The target is a VRR-NUC domain-containing protein, possibly just one domain of it. The binding site spans a helix, a neighbouring strand and nearby loops.

Target sequence: MRTEKDIENYLKKKTKGLCLKFTSPGTIGVPDRIVVMNTGTFFVEVKAPGKKPRPSQVAMHKKIKEAGQHVWVVDSYESVDMALKEMENWV

The binder is a nanobody (VHH) that starts from this sequence: QLQLVESGGGLVQAGGSLRLSCTASGSAYRMGWFRQGPGKEREFVAYIRSDGISKYYADSVKGRFTISRDNAKNTLYLQMNSLKSEDTAVYYCAASLDERRLQLVWGKGTRVTVSS

Backbone model:
């Protein structure tokens, strides 16, 4: 069974660009990673298989969306592959 | 709960063609195909968004495979041409319901065997 860390490491390994740890001291629920590619910059929340974002994370994802950006939620190697393929083709 | 049923797998000679289908019990934002070959991890093949035109392919199948969907029938297709022995795998239909949450629902798979 894959763990959240396994999935995060897979995201780091498969990203064609930078996959940086995102932190915001004093702010609850920020996404785990910023992915920087030639197509753009993307926020990614990584969860253990089948787990959903916590309420504080959902609230933060909504604020990020209201500011004009997006947070991708992934919980498996396959969802990472799909997210990265879409980011690679972002227009 | 969304259910996915694959069909169309079988035995085919190298260089041949095969068409896979996946019928969903309801609509999905993304539908796609993954495959798992003998002794390998499951890998991405292709997926298509609900608009029917935003399509994404693994490099290993680009130019040989074509993904499409019929939203009226909730059915996903994969046309596989110029098949190689490396394409031998169990092919899984997968779907996500949400634009941003890529938590996937899975079918049980359909076996494709490419003989030389």
């Amino acid at each position: 069974m894959r763990t959240e860390k396994d999935i995060e490491n897979y995201l780091k390994k498969k990203t064609k660009g930078l996959c940086l740890k995102f932190t915001s001291p004093g702010t609850i629920g920020v996404p785990d990673r910023i992915v920087v590619m030639n197509t753009g910059t993307f926020f990614v929340e990584v969860k253990a298989p089948g787990k959903k974002p916590r309420p504080s994370q959902v609230a933060m994802h909504k604020k990020i969306k209201e500011a004009g950006q997006h947070v991708w939620v992934v919980d498996s190697y396959e969802s990472v592959d799909m997210a990265l393929k879409e980011m690679e083709n972002w227009v | 709960q969304l259910q996915l049923v694959e069909s169309g797998g079988g035995l085919v000679q190298a260089g041949g063609s095969l068409r896979l289908s996946c019928t969903a019990s309801g609509s999905a934002y993304r539908m796609g195909w993954f495959r798992q070959g003998p002794g390998k991890e499951r890998e991405f093949v292709a997926y298509i968004r609900s608009d029917g035109i935003s399509k994404y392919y693994a490099d290993s199948v680009k130019g040989r495979f074509t993904i499409s969907r019929d939203n009226a029938k909730n059915t996903l297709y994969l046309q596989m041409n110029s098949l190689k022995s490396e394409d031998t795998a169990v092919y899984y239909c997968a779907a996500s319901l949400d634009e941003r949450r890529l938590q996937l629902v899975w079918g049980k798979g359909t076996r494709v065997t490419v003989s030389s």

Residues are numbered sequentially along each chain, without an antibody numbering scheme. All structures and binding outcomes here are computed rather than measured. Each step makes one mutation in the baseline, the best design so far.

## Step 1: L104Y

Problem: Binder Leu104 rests against Glu78 and Met82 on the target helix. Were the binder to carry L104Y, how would it fare relative to the baseline?

Solution: Likely worse, so leucine stays. The variant cannot be placed reliably on the target, which leaves its contacts unknown. Tyrosine may be too bulky here.

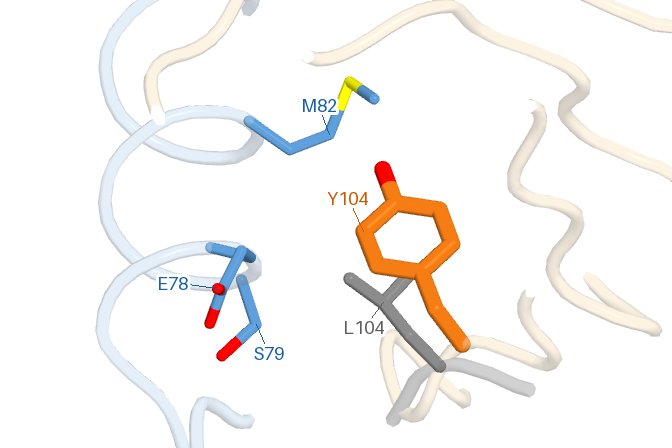
L104Y is shown with the old side chain in gray, the new one in orange, and target Glu78, Ser79 and Met82 in blue. Throughout, dashed lines are the polar contacts of just the one model drawn; the text counts only contacts that most of the models share.

## Step 2: L104T

Problem: L104T puts a small, polar residue in place of the same leucine beside target Glu78 and Met82. What does this do to binding?

Solution: It is predicted to impair binding and is dropped. No dependable structure emerges, but threonine plausibly offers too little nonpolar surface to cover Met82.

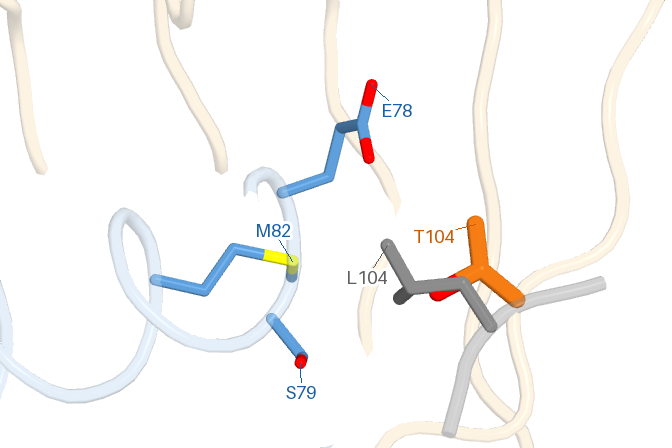
L104T is shown with target Glu78, Ser79 and Met82.

## Step 3: L104V

Problem: L104V shortens the side chain touching target Glu78 and Met82 while keeping it hydrophobic. Does it hurt binding?

Solution: Yes, by prediction, and Leu104 remains. The binding geometry is again uncertain. Hydrophobicity alone seems insufficient, perhaps because valine lacks leucine's reach.

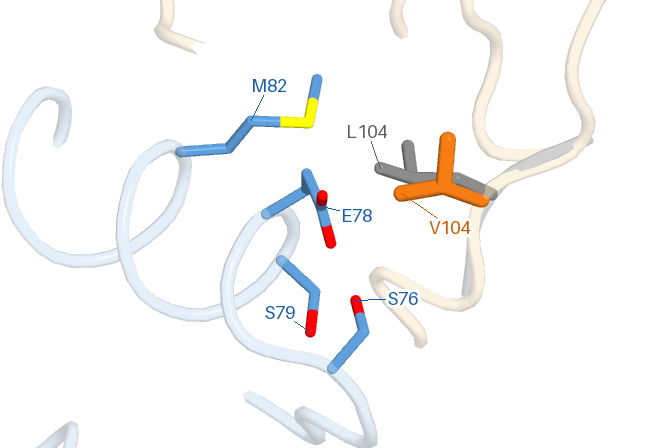
L104V is shown with target Ser76, Glu78, Ser79 and Met82.

## Step 4: L102K

Problem: Binder Leu102 nestles among target Trp72, Ser79, Met82 and Ala83, and its backbone hydrogen-bonds to that of Val73. Might the L102K variant bind more poorly?

Solution: Yes, poorer binding is expected, and the baseline stands. The modelled complex is too uncertain to read, but burying a charge in this largely nonpolar pocket is probably costly.

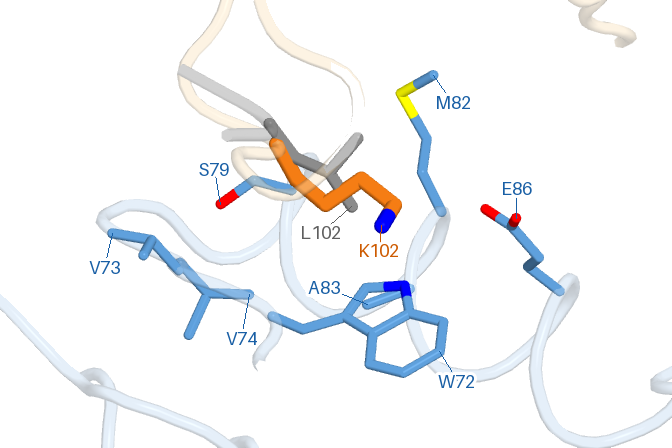
L102K is shown with target Trp72, Val73, Ser79, Met82 and Ala83.

## Step 5: Y56F

Problem: Binder Tyr56 lies against target Lys85 and Asn89. With Y56F, which removes its hydroxyl, how would the binder compare with the baseline?

Solution: Likely on par, so tyrosine is kept. Phenylalanine touches the same residues, suggesting that the ring does the work.

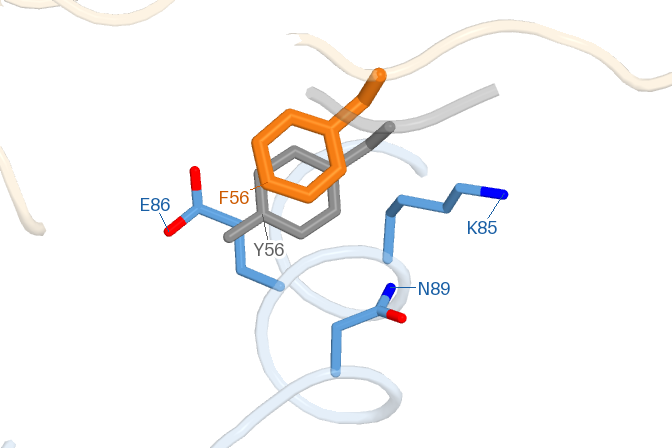
Y56F is shown with target Lys85, Glu86 and Asn89.

## Step 6: Q103R

Problem: Binder Gln103 sits against target Asp75, hydrogen-bonding to it and to the backbone of target Lys51. What does Q103R do to binding?

Solution: It leaves predicted binding about the same and is not adopted. Arginine still touches Asp75 but loses the hydrogen bonds and forms no salt bridge. General attraction to the acidic side chain may offset the loss.

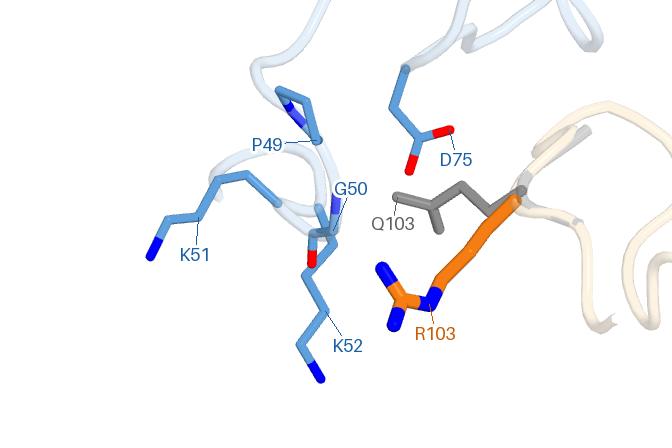
Q103R is shown with target Gly50, Lys51, Lys52 and Asp75.

## Step 7: Q103H

Problem: Q103H swaps the amide that bonds to target Lys51 and Asp75 for an imidazole ring. Does it hurt binding?

Solution: No, it is predicted to help greatly, and His103 enters the baseline. Histidine keeps the contact and hydrogen bond with Asp75, although the Lys51 bond disappears and binder Arg100 no longer lies against target His70. The contacts alone do not explain so large a gain; the rigid ring may present its donor to Asp75 more favorably.

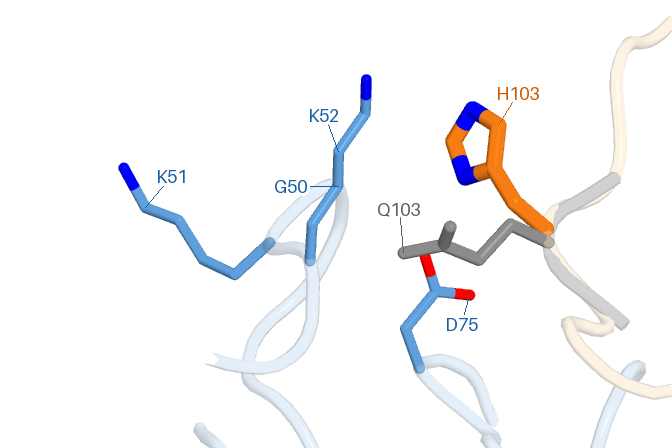
Q103H is shown with target Gly50, Lys51, Lys52 and Asp75.

## Step 8: E99W

Problem: Binder Glu99 has no consistent contact with the target in this baseline. Might the E99W variant bind more poorly?

Solution: Yes, weaker binding is expected, so glutamate stays. Tryptophan reaches target Lys65 and His70, but binder Arg30 loses touch with target Met82, and binder Leu102 with target Trp72. The large ring may gain peripheral contact at the expense of the central fit, and it also removes a negative charge near Lys65.

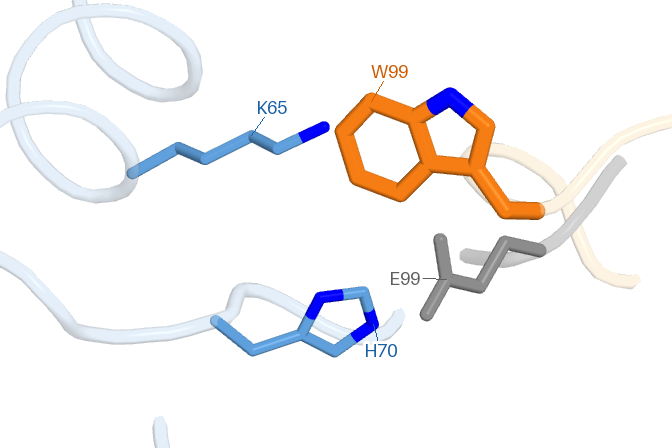
E99W is shown with target Lys65 and His70.

## Step 9: R49K

Problem: Binder Arg49 lies alongside target Glu86 and forms a salt bridge with it. Were the binder to carry R49K, how would it fare?

Solution: Likely better than the baseline, and Lys49 is carried forward. Lysine makes the same contact and salt bridge, so the contacts do not reveal why. Its slimmer charged end may fit more easily among the binder residues around Glu86.

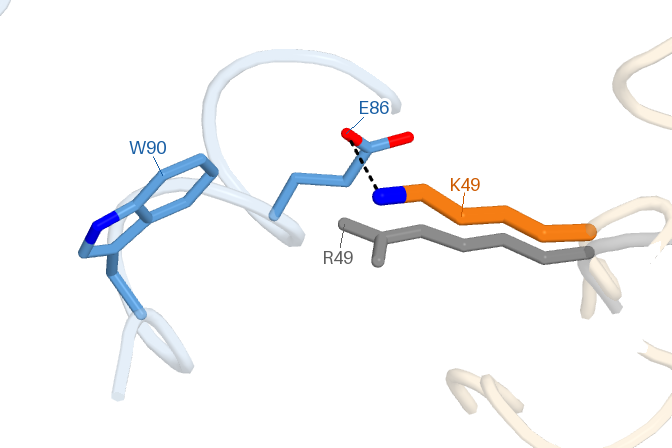
R49K is shown with target Glu86 and Trp90.

## Step 10: R100K

Problem: Binder Arg100 makes a backbone hydrogen bond with target Val73, while its side chain sits near the like charge of target Lys65. What does R100K do to binding?

Solution: Computed binding is essentially unchanged, and arginine stays. Lysine keeps the backbone bond and now touches Lys65, while binder Glu99 loses a salt bridge that it makes to Lys65 in the current baseline. Exchanging one cation for another presumably leaves the repulsion in place.

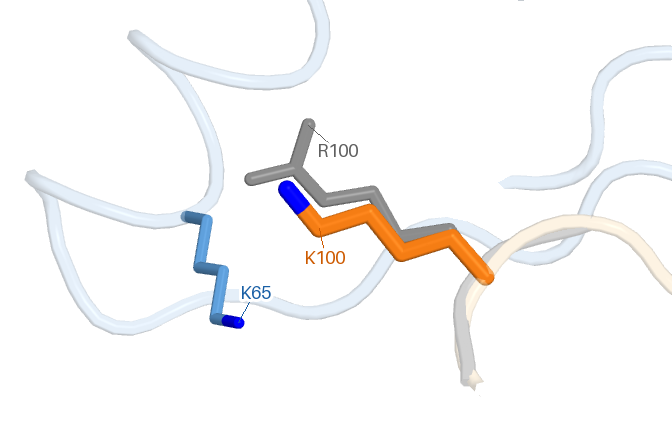
R100K is shown with target Lys65.

## Step 11: L102I

Problem: Binder Leu102 now touches target Ser79, Met82 and Ala83 and pairs its backbone with Val73. Does L102I hurt binding?

Solution: No, it is predicted to help, and Ile102 joins the baseline. Isoleucine keeps those interactions and also reaches target Trp72. Binder Arg100 meets Trp72 too and leaves target Lys65, although the binder loses Glu99's salt bridge to Lys65 and Arg30's contact with Met82. Branching closer to the backbone may fit the pocket better and favor the extended conformation needed for strand pairing.

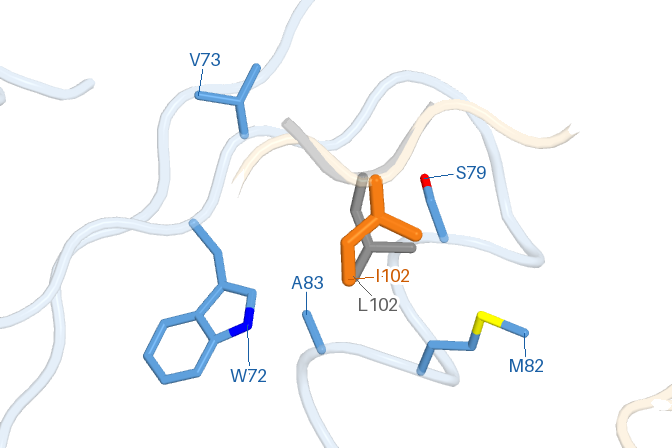
L102I is shown with target Trp72, Val73, Ser79, Met82 and Ala83.

## Step 12: H103N

Problem: Binder His103 hydrogen-bonds to target Asp75. Might the H103N variant be expected to bind more poorly?

Solution: Yes, far poorer binding is expected, so histidine is retained. Asparagine also bonds to Asp75, so that bond cannot explain the gap. Since glutamine and arginine also trail histidine, the ring's shape may be what matters.

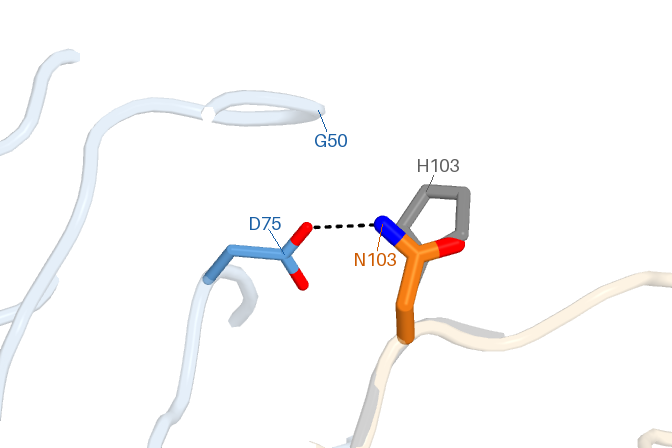
H103N is shown with target Gly50 and Asp75.

## Step 13: L104F

Problem: Binder Leu104 still leans on target Glu78 and Met82. How would a binder carrying L104F fare against the baseline?

Solution: Likely worse, and the mutation is dropped. Phenylalanine keeps those contacts and adds target Ser79, but binder Tyr47 loses its hydrogen bond to the Met82 backbone. With larger and smaller replacements all falling short, this spot appears to prefer leucine's size and shape.

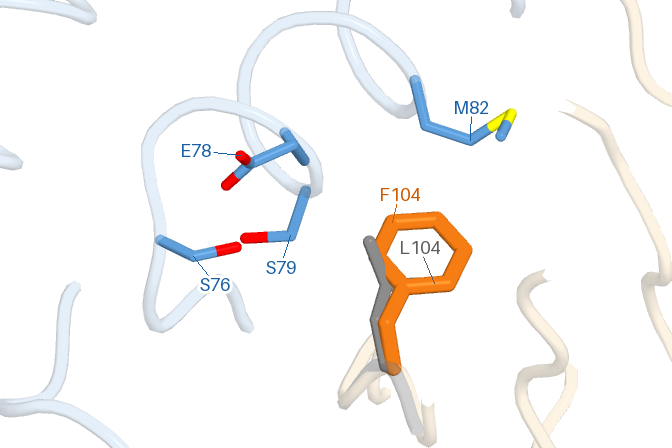
L104F is shown with target Ser76, Glu78, Ser79 and Met82.

## Step 14: R101K

Problem: Binder Arg101 touches target Lys52 and Val73. What effect does R101K have on binding?

Solution: It leaves modelled binding much as it is, and the baseline stands. Lysine keeps only the Val73 contact. Elsewhere, binder Arg30, Tyr57 and Arg100 gain interactions with target Met82, Lys85 and Glu86 respectively, while binder Tyr47 stops resting against Glu86. These shifts may roughly cancel.

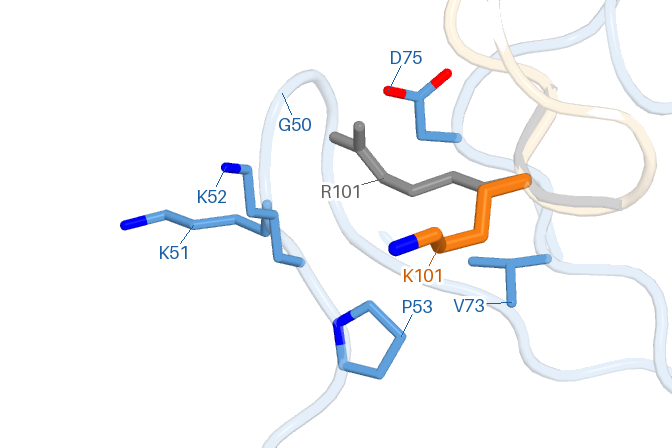
R101K is shown with target Lys52, Pro53, Val73 and Asp75.

## Step 15: I102Q

Problem: Binder Ile102 fills the pocket of target Trp72, Ser79, Met82 and Ala83, with its backbone bonded to Val73. Does I102Q hurt binding?

Solution: Yes, predicted binding suffers badly, and isoleucine stays. Glutamine holds the backbone bond, but within the pocket it touches only Ala83. Among other shifts, binder Glu99 and Arg101 gain salt bridges to target Lys65 and Asp75, apparently without compensating. As with lysine, a polar end seems ill suited to this pocket.

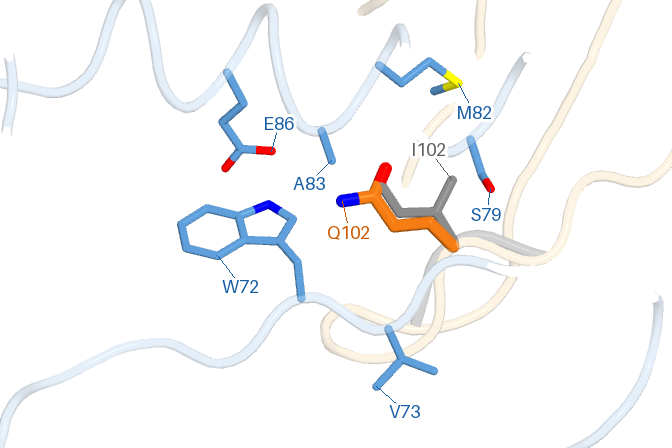
I102Q is shown with target Trp72, Val73, Ser79, Met82 and Ala83.

## Step 16: R100K alongside Ile102

Problem: Binder Arg100 now lies against target Val71 and Trp72, still pairing its backbone with Val73. Might R100K bind more poorly in this setting?

Solution: No; binding is expected to be similar, and arginine again stays. Lysine preserves these interactions and adds contact with target His70, suggesting that either long side chain can lie along the strand.

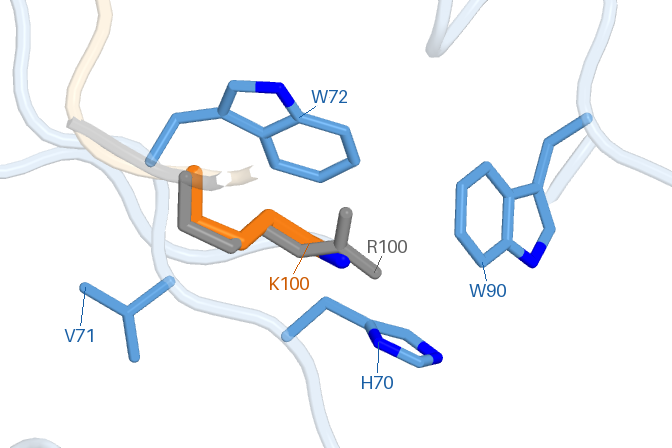
R100K is shown with target His70, Val71, Trp72 and Trp90.

## Step 17: R30Y

Problem: Binder Arg30 forms a salt bridge with target Glu86. Were the binder to carry R30Y, how would it fare?

Solution: Likely better, and Tyr30 becomes part of the baseline. The salt bridge goes, and the ring settles against target Met82 and Glu86. Binder Arg100 gains contact with target His70, while binder Tyr47 loses its bond to the Met82 backbone. With binder Lys49 already pairing with Glu86, covering the methionine may be worth more than another charge.

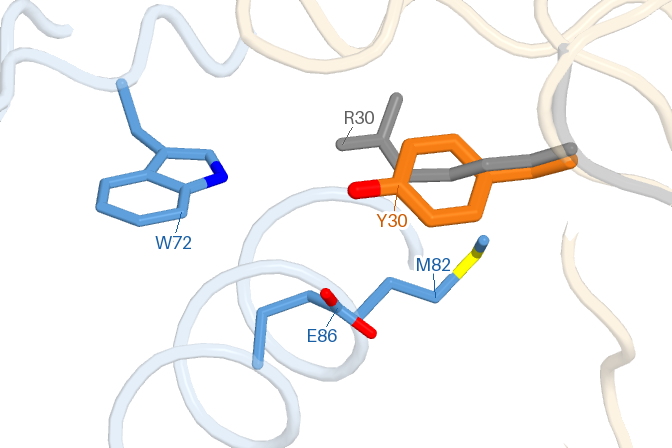
R30Y is shown with target Trp72, Met82 and Glu86.

## Step 18: Y47K

Problem: Binder Tyr47 spans target Met82, Lys85 and Glu86 and hydrogen-bonds to Glu86. What does Y47K do to binding?

Solution: It is predicted to impair binding severely, so tyrosine remains. Lysine touches Met82, bonds to its backbone and forms a salt bridge with Glu86. It gives up Lys85, which binder Phe44 now touches, and binder Lys49 no longer lies snugly against Glu86. A thin chain probably cannot replace the ring's broad surface, and it may compete with Lys49.

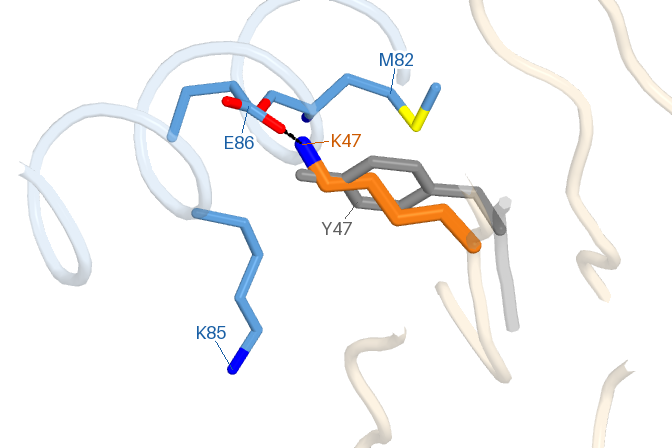
Y47K is shown with target Met82, Lys85 and Glu86.

## Step 19: R100Y

Problem: Binder Arg100 contacts target His70 and Trp72, hydrogen-bonds to His70 and pairs its backbone with Val73. Does R100Y hurt binding?

Solution: No, predicted binding is essentially unchanged, and arginine is kept. Tyrosine reproduces these interactions and also reaches target Trp90. The backbone bond, shared by arginine, lysine and tyrosine, may matter more than the side chain.

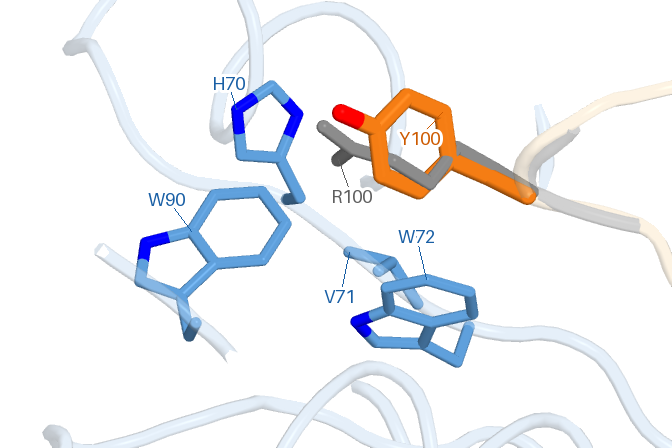
R100Y is shown with target His70, Val71, Trp72 and Trp90.

## What the target wants

The best design in the series carries R30Y, R49K, L102I and Q103H. It is predicted to bind far better than the start, and its interface is modelled with confidence.

Final sequence: QLQLVESGGGLVQAGGSLRLSCTASGSAYYMGWFRQGPGKEREFVAYIKSDGISKYYADSVKGRFTISRDNAKNTLYLQMNSLKSEDTAVYYCAASLDERRIHLVWGKGTRVTVSS

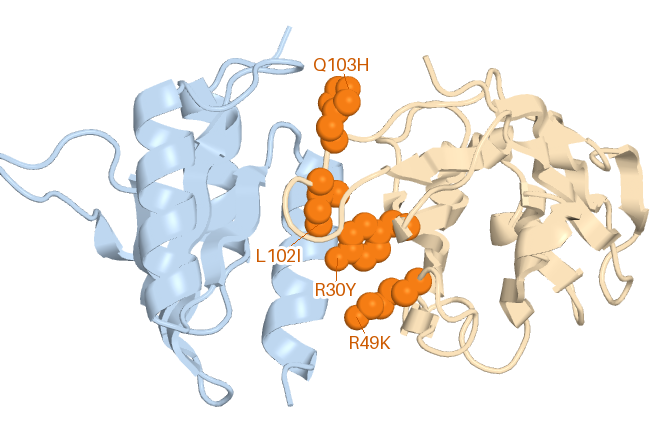
The final complex is shown with the target in pale blue, the binder in pale orange, and side chains that differ from the start as orange spheres.

The predictions favor a closely fitted nonpolar surface around target Met82. On the binder, that means isoleucine at 102 in the pocket between strand and helix, leucine at 104, and tyrosine rings at 30 and 47. Binder Phe34 and Trp106 also contact the helix, though neither is varied here.

Around this core, the predictions favor histidine at binder position 103, facing target Asp75, and lysine at 49, facing target Glu86. The backbones of binder residues 100 and 102 pair with target Val73. Binder Glu41 and Arg42 add salt bridges to target Arg2 and Glu78, whose value is untested. There is some freedom at binder positions 56 (tyrosine or phenylalanine), 100 (arginine, lysine or tyrosine) and 101 (arginine or lysine).

The predictions disfavor polar or charged residues at binder position 102, smaller or aromatic ones at 104, tryptophan at 99, and loss of the ring at 47 or 103. An added contact or salt bridge is not expected to make up for a poorer fit in the core.